# Mutating a minibinder against a Burkholderiaceae lysozyme inhibitor

The target is a lysozyme inhibitor from Burkholderiaceae.

Target sequence: MNVYRAVAVAILSLAPMVAAHAEGMCTEKEVVIFNCELEKTIASLCQSTESGTLTYRNGNGGKIGLQISDSKRIKKVFYFSNIPYAGGGEAHIGFSRLGYTYYLYDKTIRSDEGSTFSAGIVVYRGEKKISNISCNNNASIRERAYQEIAREKYRSIDAR

Starting minibinder: NLVKDIAEALDKDVNKFDVDEAVDIVKNNPHIVEAVQKVAQKKLNEILFMSGDDSEDTLKKIDKVPYFVDKLKELMEEMQ

The two are predicted to dock like this:
């Protein structure tokens, strides 16, 4: 590395900044747990590397719409659950706002015709599903959710 | 265009939007029900995901628009 110190320093200084960050609505100081590209907005669940605070954001460009965080030491804002299938499974992250329950989900189903992958967001009012939106990207609930988010009993979201 | 008129009224001010009047328009023009349902669902999703405050104004919108969506769903089922 004798002759190439300047070049190596320049190359290395750029790569870590790109890798650390700025995915969806998460900041460069956050780790992405879920990132879902919708038709006109992006919905992300993010965790602060400094505080461990979980934050959900739905936004478009520089505009943030719904934002929910556990930053005031309210431990039980987000809840994780999952259920296995043969060759796959389904995972949820749930939270509530104004009497509505939101579930971020991913789902893998293996069948004789191959595997299907889907991810999205459903919203409930009581027992009624009032919204069901699919992600346009290959979104998934990432492994940090399994380790960092408090568990709850699994609730099926397949009902109409 | 009735669908456009309903969409503009819903976008202009949800709190002034008359759900019963809009439902009556759809009842008298059943061919537009699917298009109006899509407009209403799009507005519902906008409120659910992009209204970031908990004001009384937002609380009223988050109740009114689901009611409209439900009435349109009932009409679509009756027209089957």
């Amino acid at each position: 590395m004798n002759v190439y110190r300047a070049v190596a320093v320049a190359i290395l200084s750029l790569a870590p900044m790109v890798a650390a960050h700025a995915e969806g609505m998460c900041t460069e100081k956050e780790v992405v747990i879920f990132n879902c590209e919708l038709e006109k907005t992006i919905a992300s669940l993010c965790q602060s590397t400094e505080s461990g605070t979980l934050t959900y954001r739905n936004g478009n460009g520089g505009k943030i719409g719904l934002q929910i965080s556990d930053s005031k030491r309210i431990k039980k804002v987000f809840y994780f659950s999952n259920i296995p299938y043969a060759g796959g499974g389904e995972a949820h992250i749930g939270f509530s706002r104004l009497g509505y329950t939101y579930y971020l989900y991913d789902k893998t189903i293996r069948s004789d015709e191959g595997s299907t992958f889907s991810a999205g967001i459903v919203v409930y009012r009581g027992e009624k599903k009032i919204s069901n939106i699919s992600c346009n990207n290959n979104a998934s609930i990432r492994e940090r959710a399994y380790q960092e988010i408090a568990r709850e009993k699994y609730r099926s979201i397949d009902a109409r | 265009n009735l669908v456009k008129d309903i969409a503009e009224a819903l976008d202009k001010d949800v709190n002034k939007f008359d759900v019963d009047e809009a439902v009556d328009i759809v009842k008298n023009n059943p061919h537009i029900v699917e298009a109006v349902q899509k407009v209403a669902q799009k507005k519902l999703n906008e409120i659910l995901f992009m209204s970031g405050d908990d004001s009384e104004d937002t609380l009223k919108k988050i109740d009114k628009v689901p009611y409209f969506v439900d009435k349109l769903k009932e009409l679509m089922e009756e027209m089957q």

The structures and outcomes described here are all computational predictions, and none has been checked by experiment.

## Round 1: L48V and F49Y

Making L48V and F49Y together in the binder's third helix weakens the modelled interaction. Binder Leu48 lies against the target's Tyr100, Val123 and Ile130; the shorter valine loses that packing and keeps only the backbone hydrogen bond to target Tyr102.

Tyrosine at 49 finds hydrogen bonds to the target's Asn58, Ile121 and Ser131, but gives up the phenylalanine's contact with target Tyr102 and its main-chain bond to target Leu66. Either mutation could be responsible. The starting design remains the parent, the best design so far and the basis for the next round.

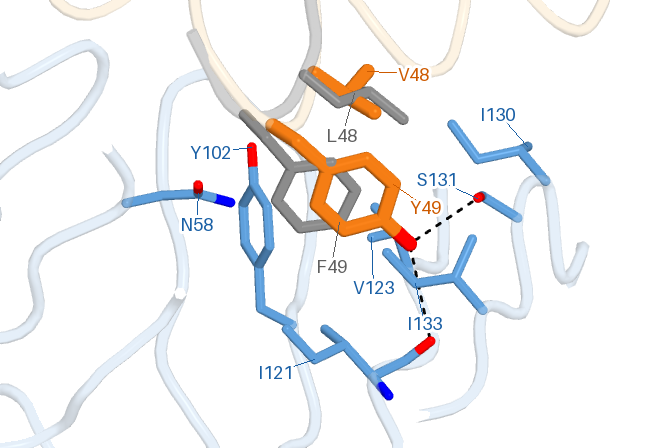
L48V and F49Y, with old side chains in gray, new ones in orange and target residues, including Tyr102, Val123 and Ser131, in blue. In every panel, a dashed line is a polar contact in that particular model; only those that persist from model to model count as bonds in the text.

## Round 2: F49A

With F49A, the modelled interaction gets much weaker. The ring of binder Phe49 nestles among Asn58, Tyr102, Ile121, Val123 and Ile133 on the target's strands. Alanine preserves the main-chain bond to target Leu66 but none of this packing, and neighbouring binder Met50 loses touch with target Asn58 and Gly59. Filling this largely hydrophobic site appears to be central to the interface.

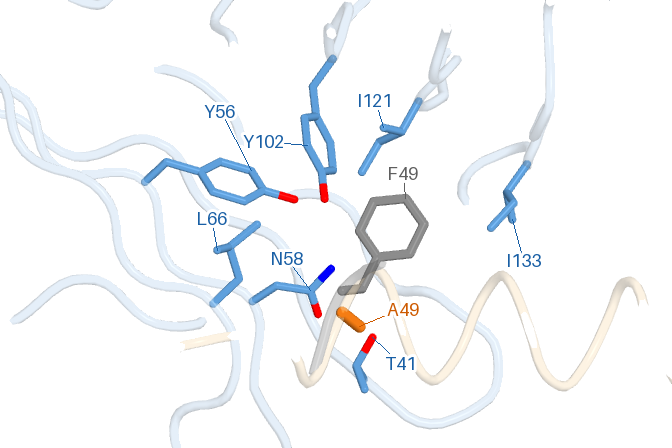
F49A among target residues including Asn58, Leu66, Tyr102, Ile121 and Ile133.

## Round 3: G52N

G52N, in the loop after the binder's third helix, leaves the modelled interaction about the same. Where glycine only grazes the target, asparagine rests against its Gly65 and Leu66 and hydrogen bonds to the backbone of its Gln67. The cost of desolvating an amide or replacing a flexible glycine may cancel the gain, and the mutation is not kept.

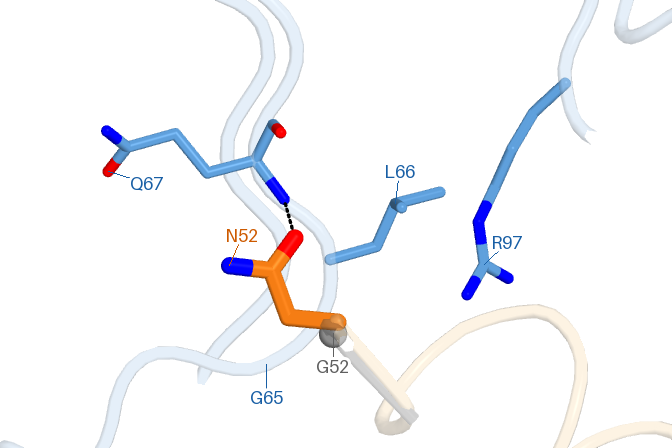
G52N beside target Gly65, Leu66, Gln67 and Arg97.

## Round 4: L48I

The modelled interaction weakens with L48I. Isoleucine still meets the target's Tyr100 and Val123 and keeps the backbone bond to its Tyr102, but no longer reaches its Ile130. Binder Asp54 also slips off target Leu98. Since the two isomers are alike in size and hydrophobicity, shape seems to matter here, with branching next to the backbone fitting less well. Leucine stays.

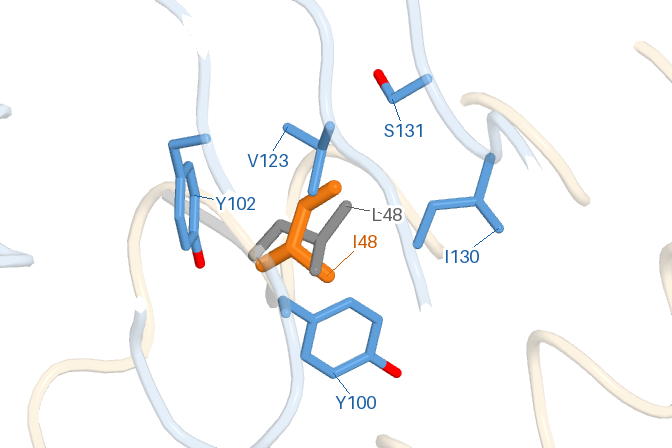
L48I with target Tyr100, Tyr102, Val123 and Ile130.

## Round 5: N45M

N45M, also in the third helix, gives a weaker modelled interaction. Binder Asn45 hydrogen bonds to target Ser131, and methionine trades that for a nonpolar contact with target Ile133. Meanwhile, binder Gln41 and Leu48 both lose their hold on target Ile130. The small amide probably helps seat the helix along this strand, and the parent retains it.

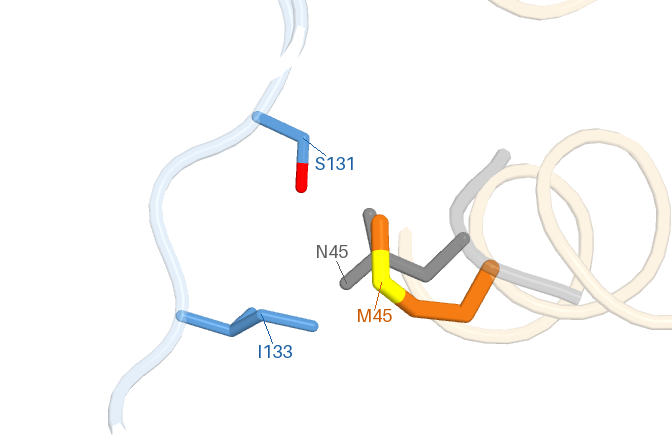
N45M next to target Ser131 and Ile133.

## Round 6: D53Q

The loop mutation D53Q makes no appreciable difference to the modelled interaction. Binder Asp53 uses its backbone to hydrogen bond with target Arg97, whereas glutamine only brushes that residue. Neither this bond nor the negative charge seems to contribute much, and the parent is unchanged.

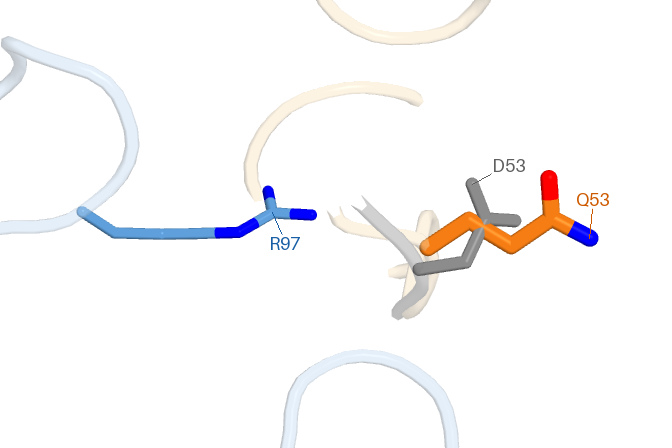
D53Q near target Arg97.

## Round 7: L48P

L48P weakens the modelled interaction sharply and is discarded. The variant cannot be placed reliably on the target, so there are no new contacts to read. Proline lacks the amide hydrogen a helix uses and cannot match leucine's reach toward target Val123 and Ile130. It plausibly disturbs both the packing and the helix that presents binder Phe49.

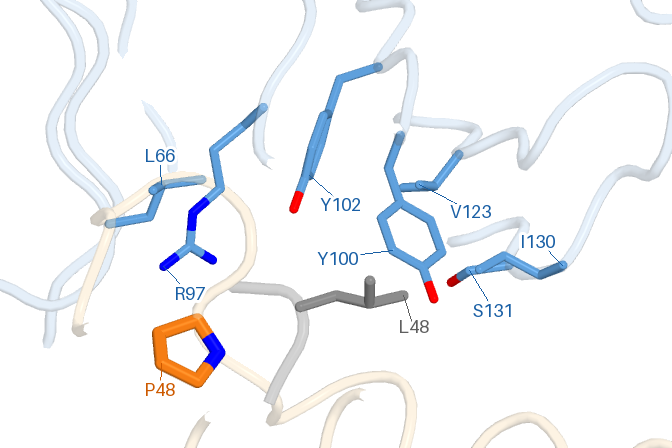
L48P laid onto the parent's pose, with target residues including Tyr100, Tyr102, Val123 and Ile130.

## Round 8: K42S and S51D

Together, K42S and S51D make the modelled interaction stronger. Binder Lys42, in the third helix, sits close to target Lys40, and serine removes that pairing of like charges without forming a lasting contact of its own. In the binder's loop, Asp51 keeps the backbone bond that serine made to target Arg97.

Elsewhere, binder Met50 gains contact with target Lys63, and binder Asp63 hydrogen bonds to target Tyr100 as binder Leu48 loses contact with that ring. A better charge match to the target's basic residues is a reasonable explanation, though the two mutations are never separated. Both go into the new parent.

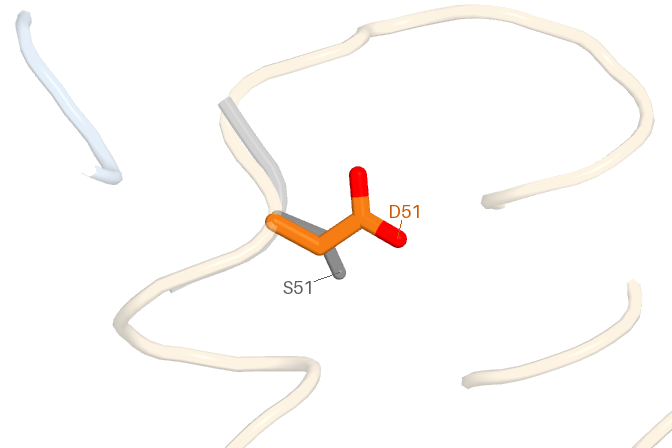
S51D in close-up, with no target residue near enough to be drawn.

## Round 9: Q41I

Against this parent, Q41I weakens the modelled interaction. Binder Gln41 reaches from the third helix to hydrogen bond with the backbone of target Ile130. Isoleucine's side chain has no polar group for that job and finds no steady partner, while binder Met50 loses target Lys63. The missing hydrogen bond is the likeliest cause, and glutamine stays.

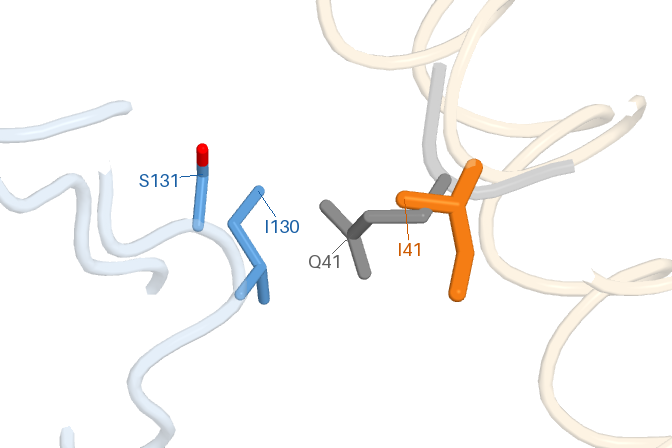
Q41I alongside target Ile130 and Ser131.

## Round 10: D53R

The modelled interaction holds steady with D53R. Arginine makes the same backbone bond to target Arg97 as aspartate does. Tolerance of a charge reversal suggests that this side chain faces mostly solvent. The mutation is not carried forward.

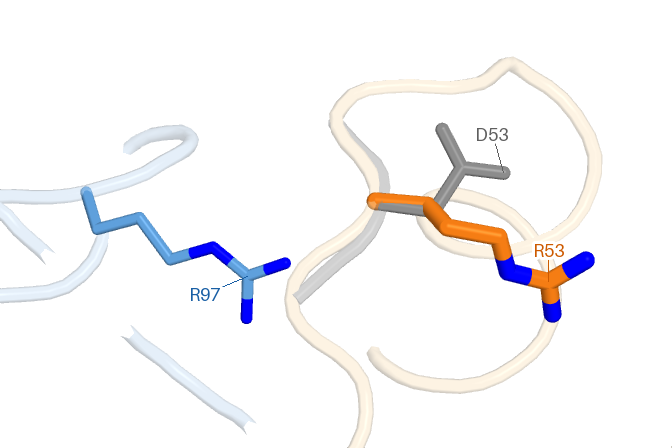
D53R and target Arg97.

## Round 11: D54F

D54F, one residue further along the loop, makes the modelled interaction weaker. Binder Asp54 forms a salt bridge with target Arg97 and touches target Leu98. Phenylalanine lies against both but cannot pair with the charge. The added nonpolar surface apparently fails to repay the lost salt bridge, so aspartate remains.

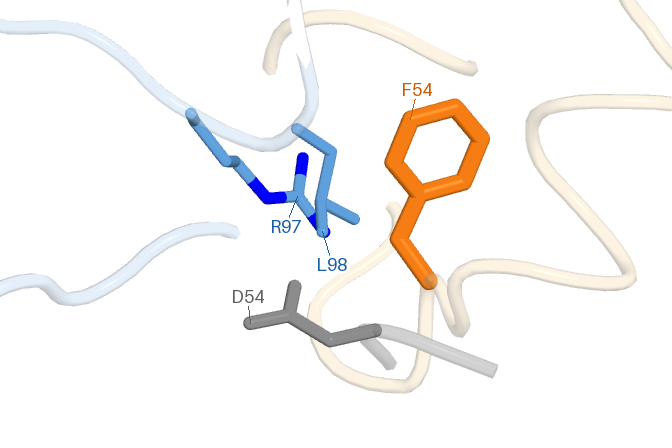
D54F beside target Arg97 and Leu98.

## Round 12: Q41N and D53E

A weaker modelled interaction follows from combining Q41N with D53E, and neither is kept. Asparagine is a methylene shorter than glutamine and loses the bond to the backbone of target Ile130, while binder Glu53 preserves the backbone bond to target Arg97. The earlier single mutations at these positions point toward Q41N as the cause, although this pair cannot prove it.

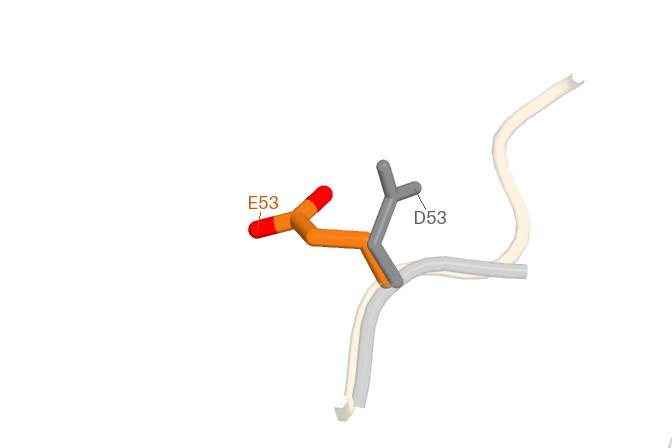
D53E in close-up, with no target residue within drawing distance.

## Round 13: I62R

In the binder's fourth helix, I62R weakens the modelled interaction. Binder Ile62 contacts the target's Leu98 and Tyr100. Arginine holds on to the tyrosine but loses the leucine and brings a positive charge close to target Arg97. The hydrogen bond from binder Asp63 to target Tyr100 also disappears. Repulsion and poorer packing may both contribute, and the mutation is dropped.

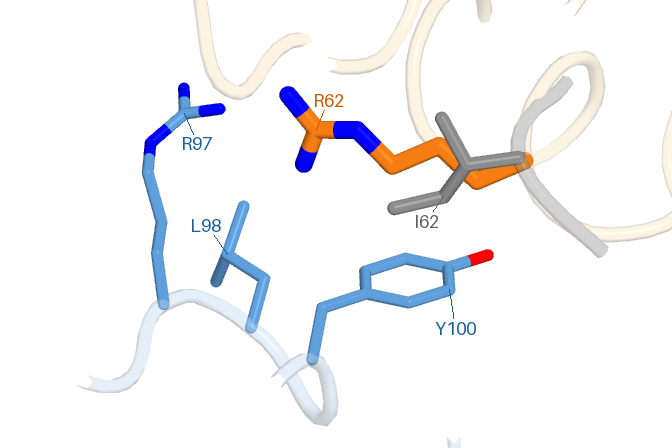
I62R with target Arg97, Leu98 and Tyr100.

## Round 14: P66E

The modelled interaction gets stronger with P66E. Binder Pro66, in the fourth helix, hardly engages the target, whereas glutamate forms salt bridges with the target's Arg125 and Lys128 and leans on its Ile130. Nearby contacts shift too: binder Thr58 and Leu59 take over target Leu98 from binder Ile62, and binder Asp53 and Ile62 lose their backbone bonds to the target.

The gain could come from matching a basic patch, from relieving a helix of a proline, or from both. P66E joins the parent.

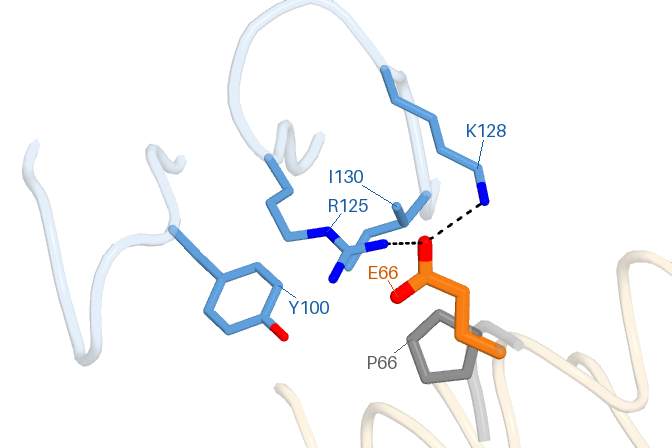
P66E among target Tyr100, Arg125, Lys128 and Ile130.

## Round 15: L48Y and I62T

Pairing L48Y with I62T leaves the modelled interaction far weaker. No dependable binding geometry emerges, so any explanation rests on the parent's contacts. Tyrosine may be too bulky for leucine's place against target Val123 and Ile130, and threonine offers target Tyr100 less nonpolar surface than isoleucine does. Their effects cannot be told apart, and both are set aside.

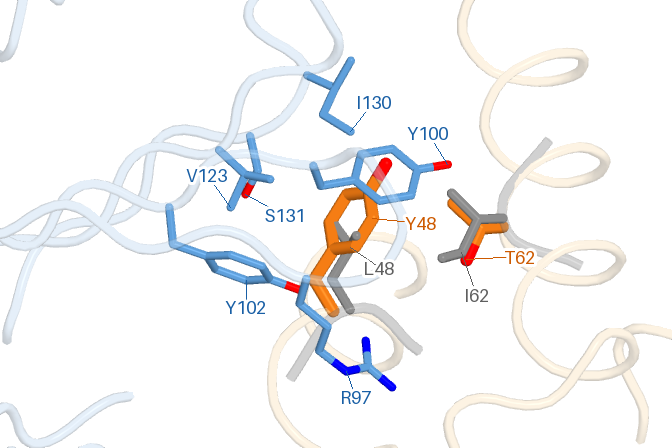
L48Y and I62T with target residues including Tyr100, Tyr102, Val123 and Ile130.

## Round 16: E66D

After E66D, the modelled interaction is essentially unchanged. The shorter acid keeps the salt bridge to target Lys128 and the contact with target Ile130 but loses target Arg125. Binder Leu59 and Asp63 pick up contacts with target Tyr100, so the lost bridge is either dispensable or compensated. The parent keeps glutamate.

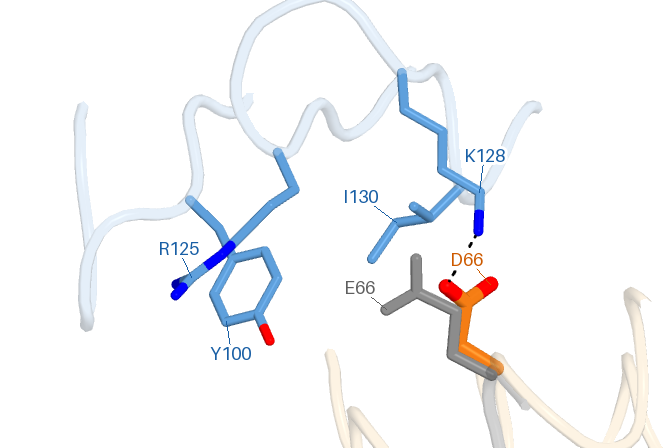
E66D near target Tyr100, Arg125, Lys128 and Ile130.

## Round 17: L48E

L48E greatly weakens the modelled interaction and is rejected. The binder's placement becomes too uncertain to assign contacts. In the parent's arrangement, a carboxylate would replace the leucine lying against target Val123 and Ile130, and shedding its water in such a nonpolar spot would probably be costly.

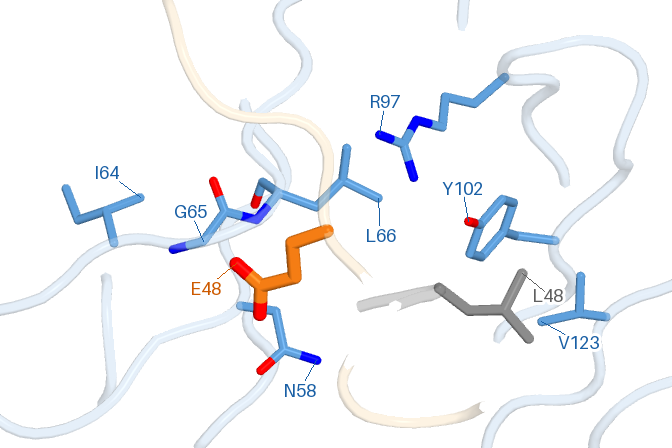
L48E superimposed on the parent's pose, with target residues including Leu66, Arg97, Tyr102 and Val123.

## Round 18: I62L

I62L strengthens the modelled interaction. Leucine rests on target Tyr100 just as isoleucine does, so its own contacts do not explain the gain. Around it, binder Leu48 shifts from target Ile130 to target Tyr100, binder Leu44 meets target Ile130, and binder Glu66 adds a hydrogen bond to target Tyr100. Leucine's shape and greater helix propensity may let the two helices settle better around the tyrosine. This variant becomes the parent.

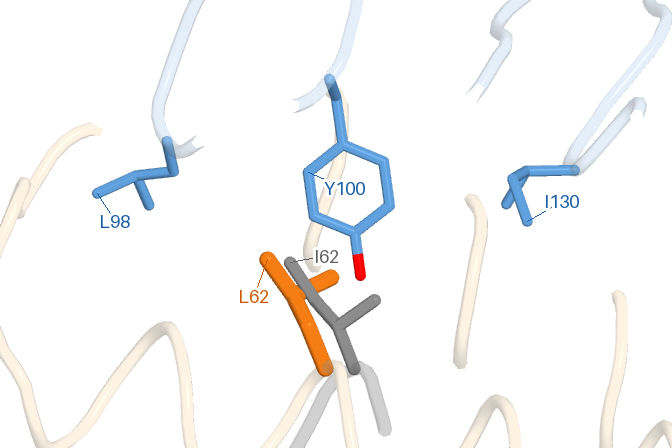
I62L beside target Leu98, Tyr100 and Ile130.

## Round 19: N28K

With N28K, the modelled interaction stays much as it is. Neither asparagine nor lysine makes a persistent target contact from this position in the binder's second helix, which fits the lack of effect. The mutation is not adopted.

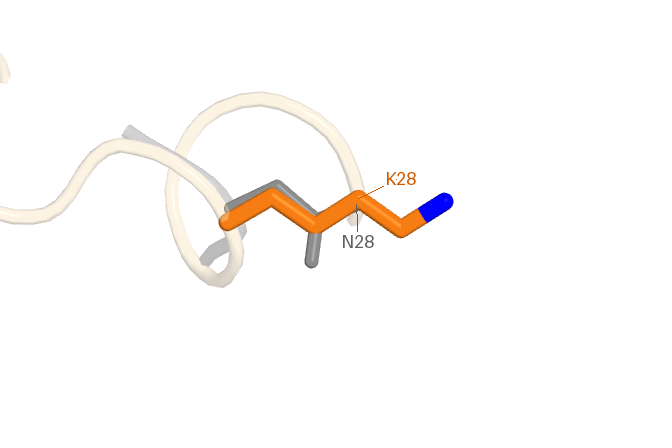
N28K in close-up, with no target residue close enough to show.

## The resulting design

The best design comes from round 18 and carries K42S, S51D, I62L and P66E. Its modelled interaction is much stronger than that of the starting design, and its interface is predicted with confidence.

Final sequence: NLVKDIAEALDKDVNKFDVDEAVDIVKNNPHIVEAVQKVAQSKLNEILFMDGDDSEDTLKKLDKVEYFVDKLKELMEEMQ

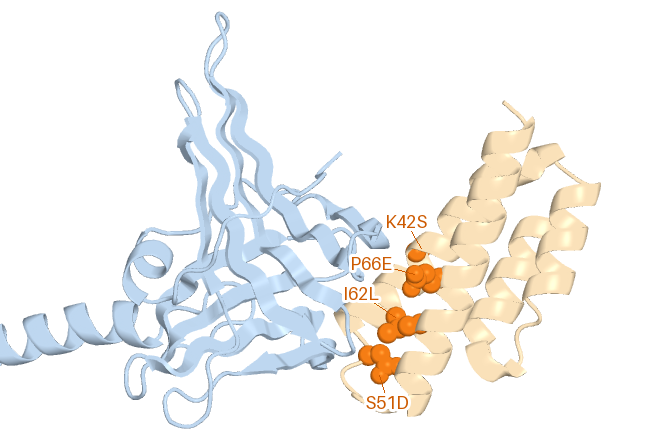
The whole final complex, with the target in pale blue, the binder in pale orange and the side chains changed by K42S, S51D, I62L and P66E as orange spheres.

## What this target wants from a binder

The predictions favor a hydrophobic anchor on the target's strands. Binder Phe49 covers the site around target Tyr102, Ile121, Val123 and Ile133, flanked by binder Leu48 and by binder Met50, which is never mutated. Position 48 is particularly demanding: even isoleucine weakens the modelled interaction, and proline or glutamate weakens it severely. At binder position 62, against target Tyr100, leucine is preferred to isoleucine, and isoleucine to arginine.

Around this core, they favor polar side chains with suitable reach and charge. Binder Gln41 and Asn45 supply hydrogen bonds to the target's Ile130 backbone and Ser131, respectively. Binder Asp54 pairs with target Arg97, and either acid at binder position 66 suits the basic patch around target Arg125 and Lys128, which binder Asp63 and Asp70 also engage. Binder Ser42 and Asp51 are favored as a pair.

The predictions argue against stripping the ring from position 49, exchanging the polar contacts at 41, 45 or 54 for hydrophobic bulk, and putting a positive charge at 62, near target Arg97. The single mutations tried at binder positions 28, 52 and 53 are tolerated but bring no predicted gain.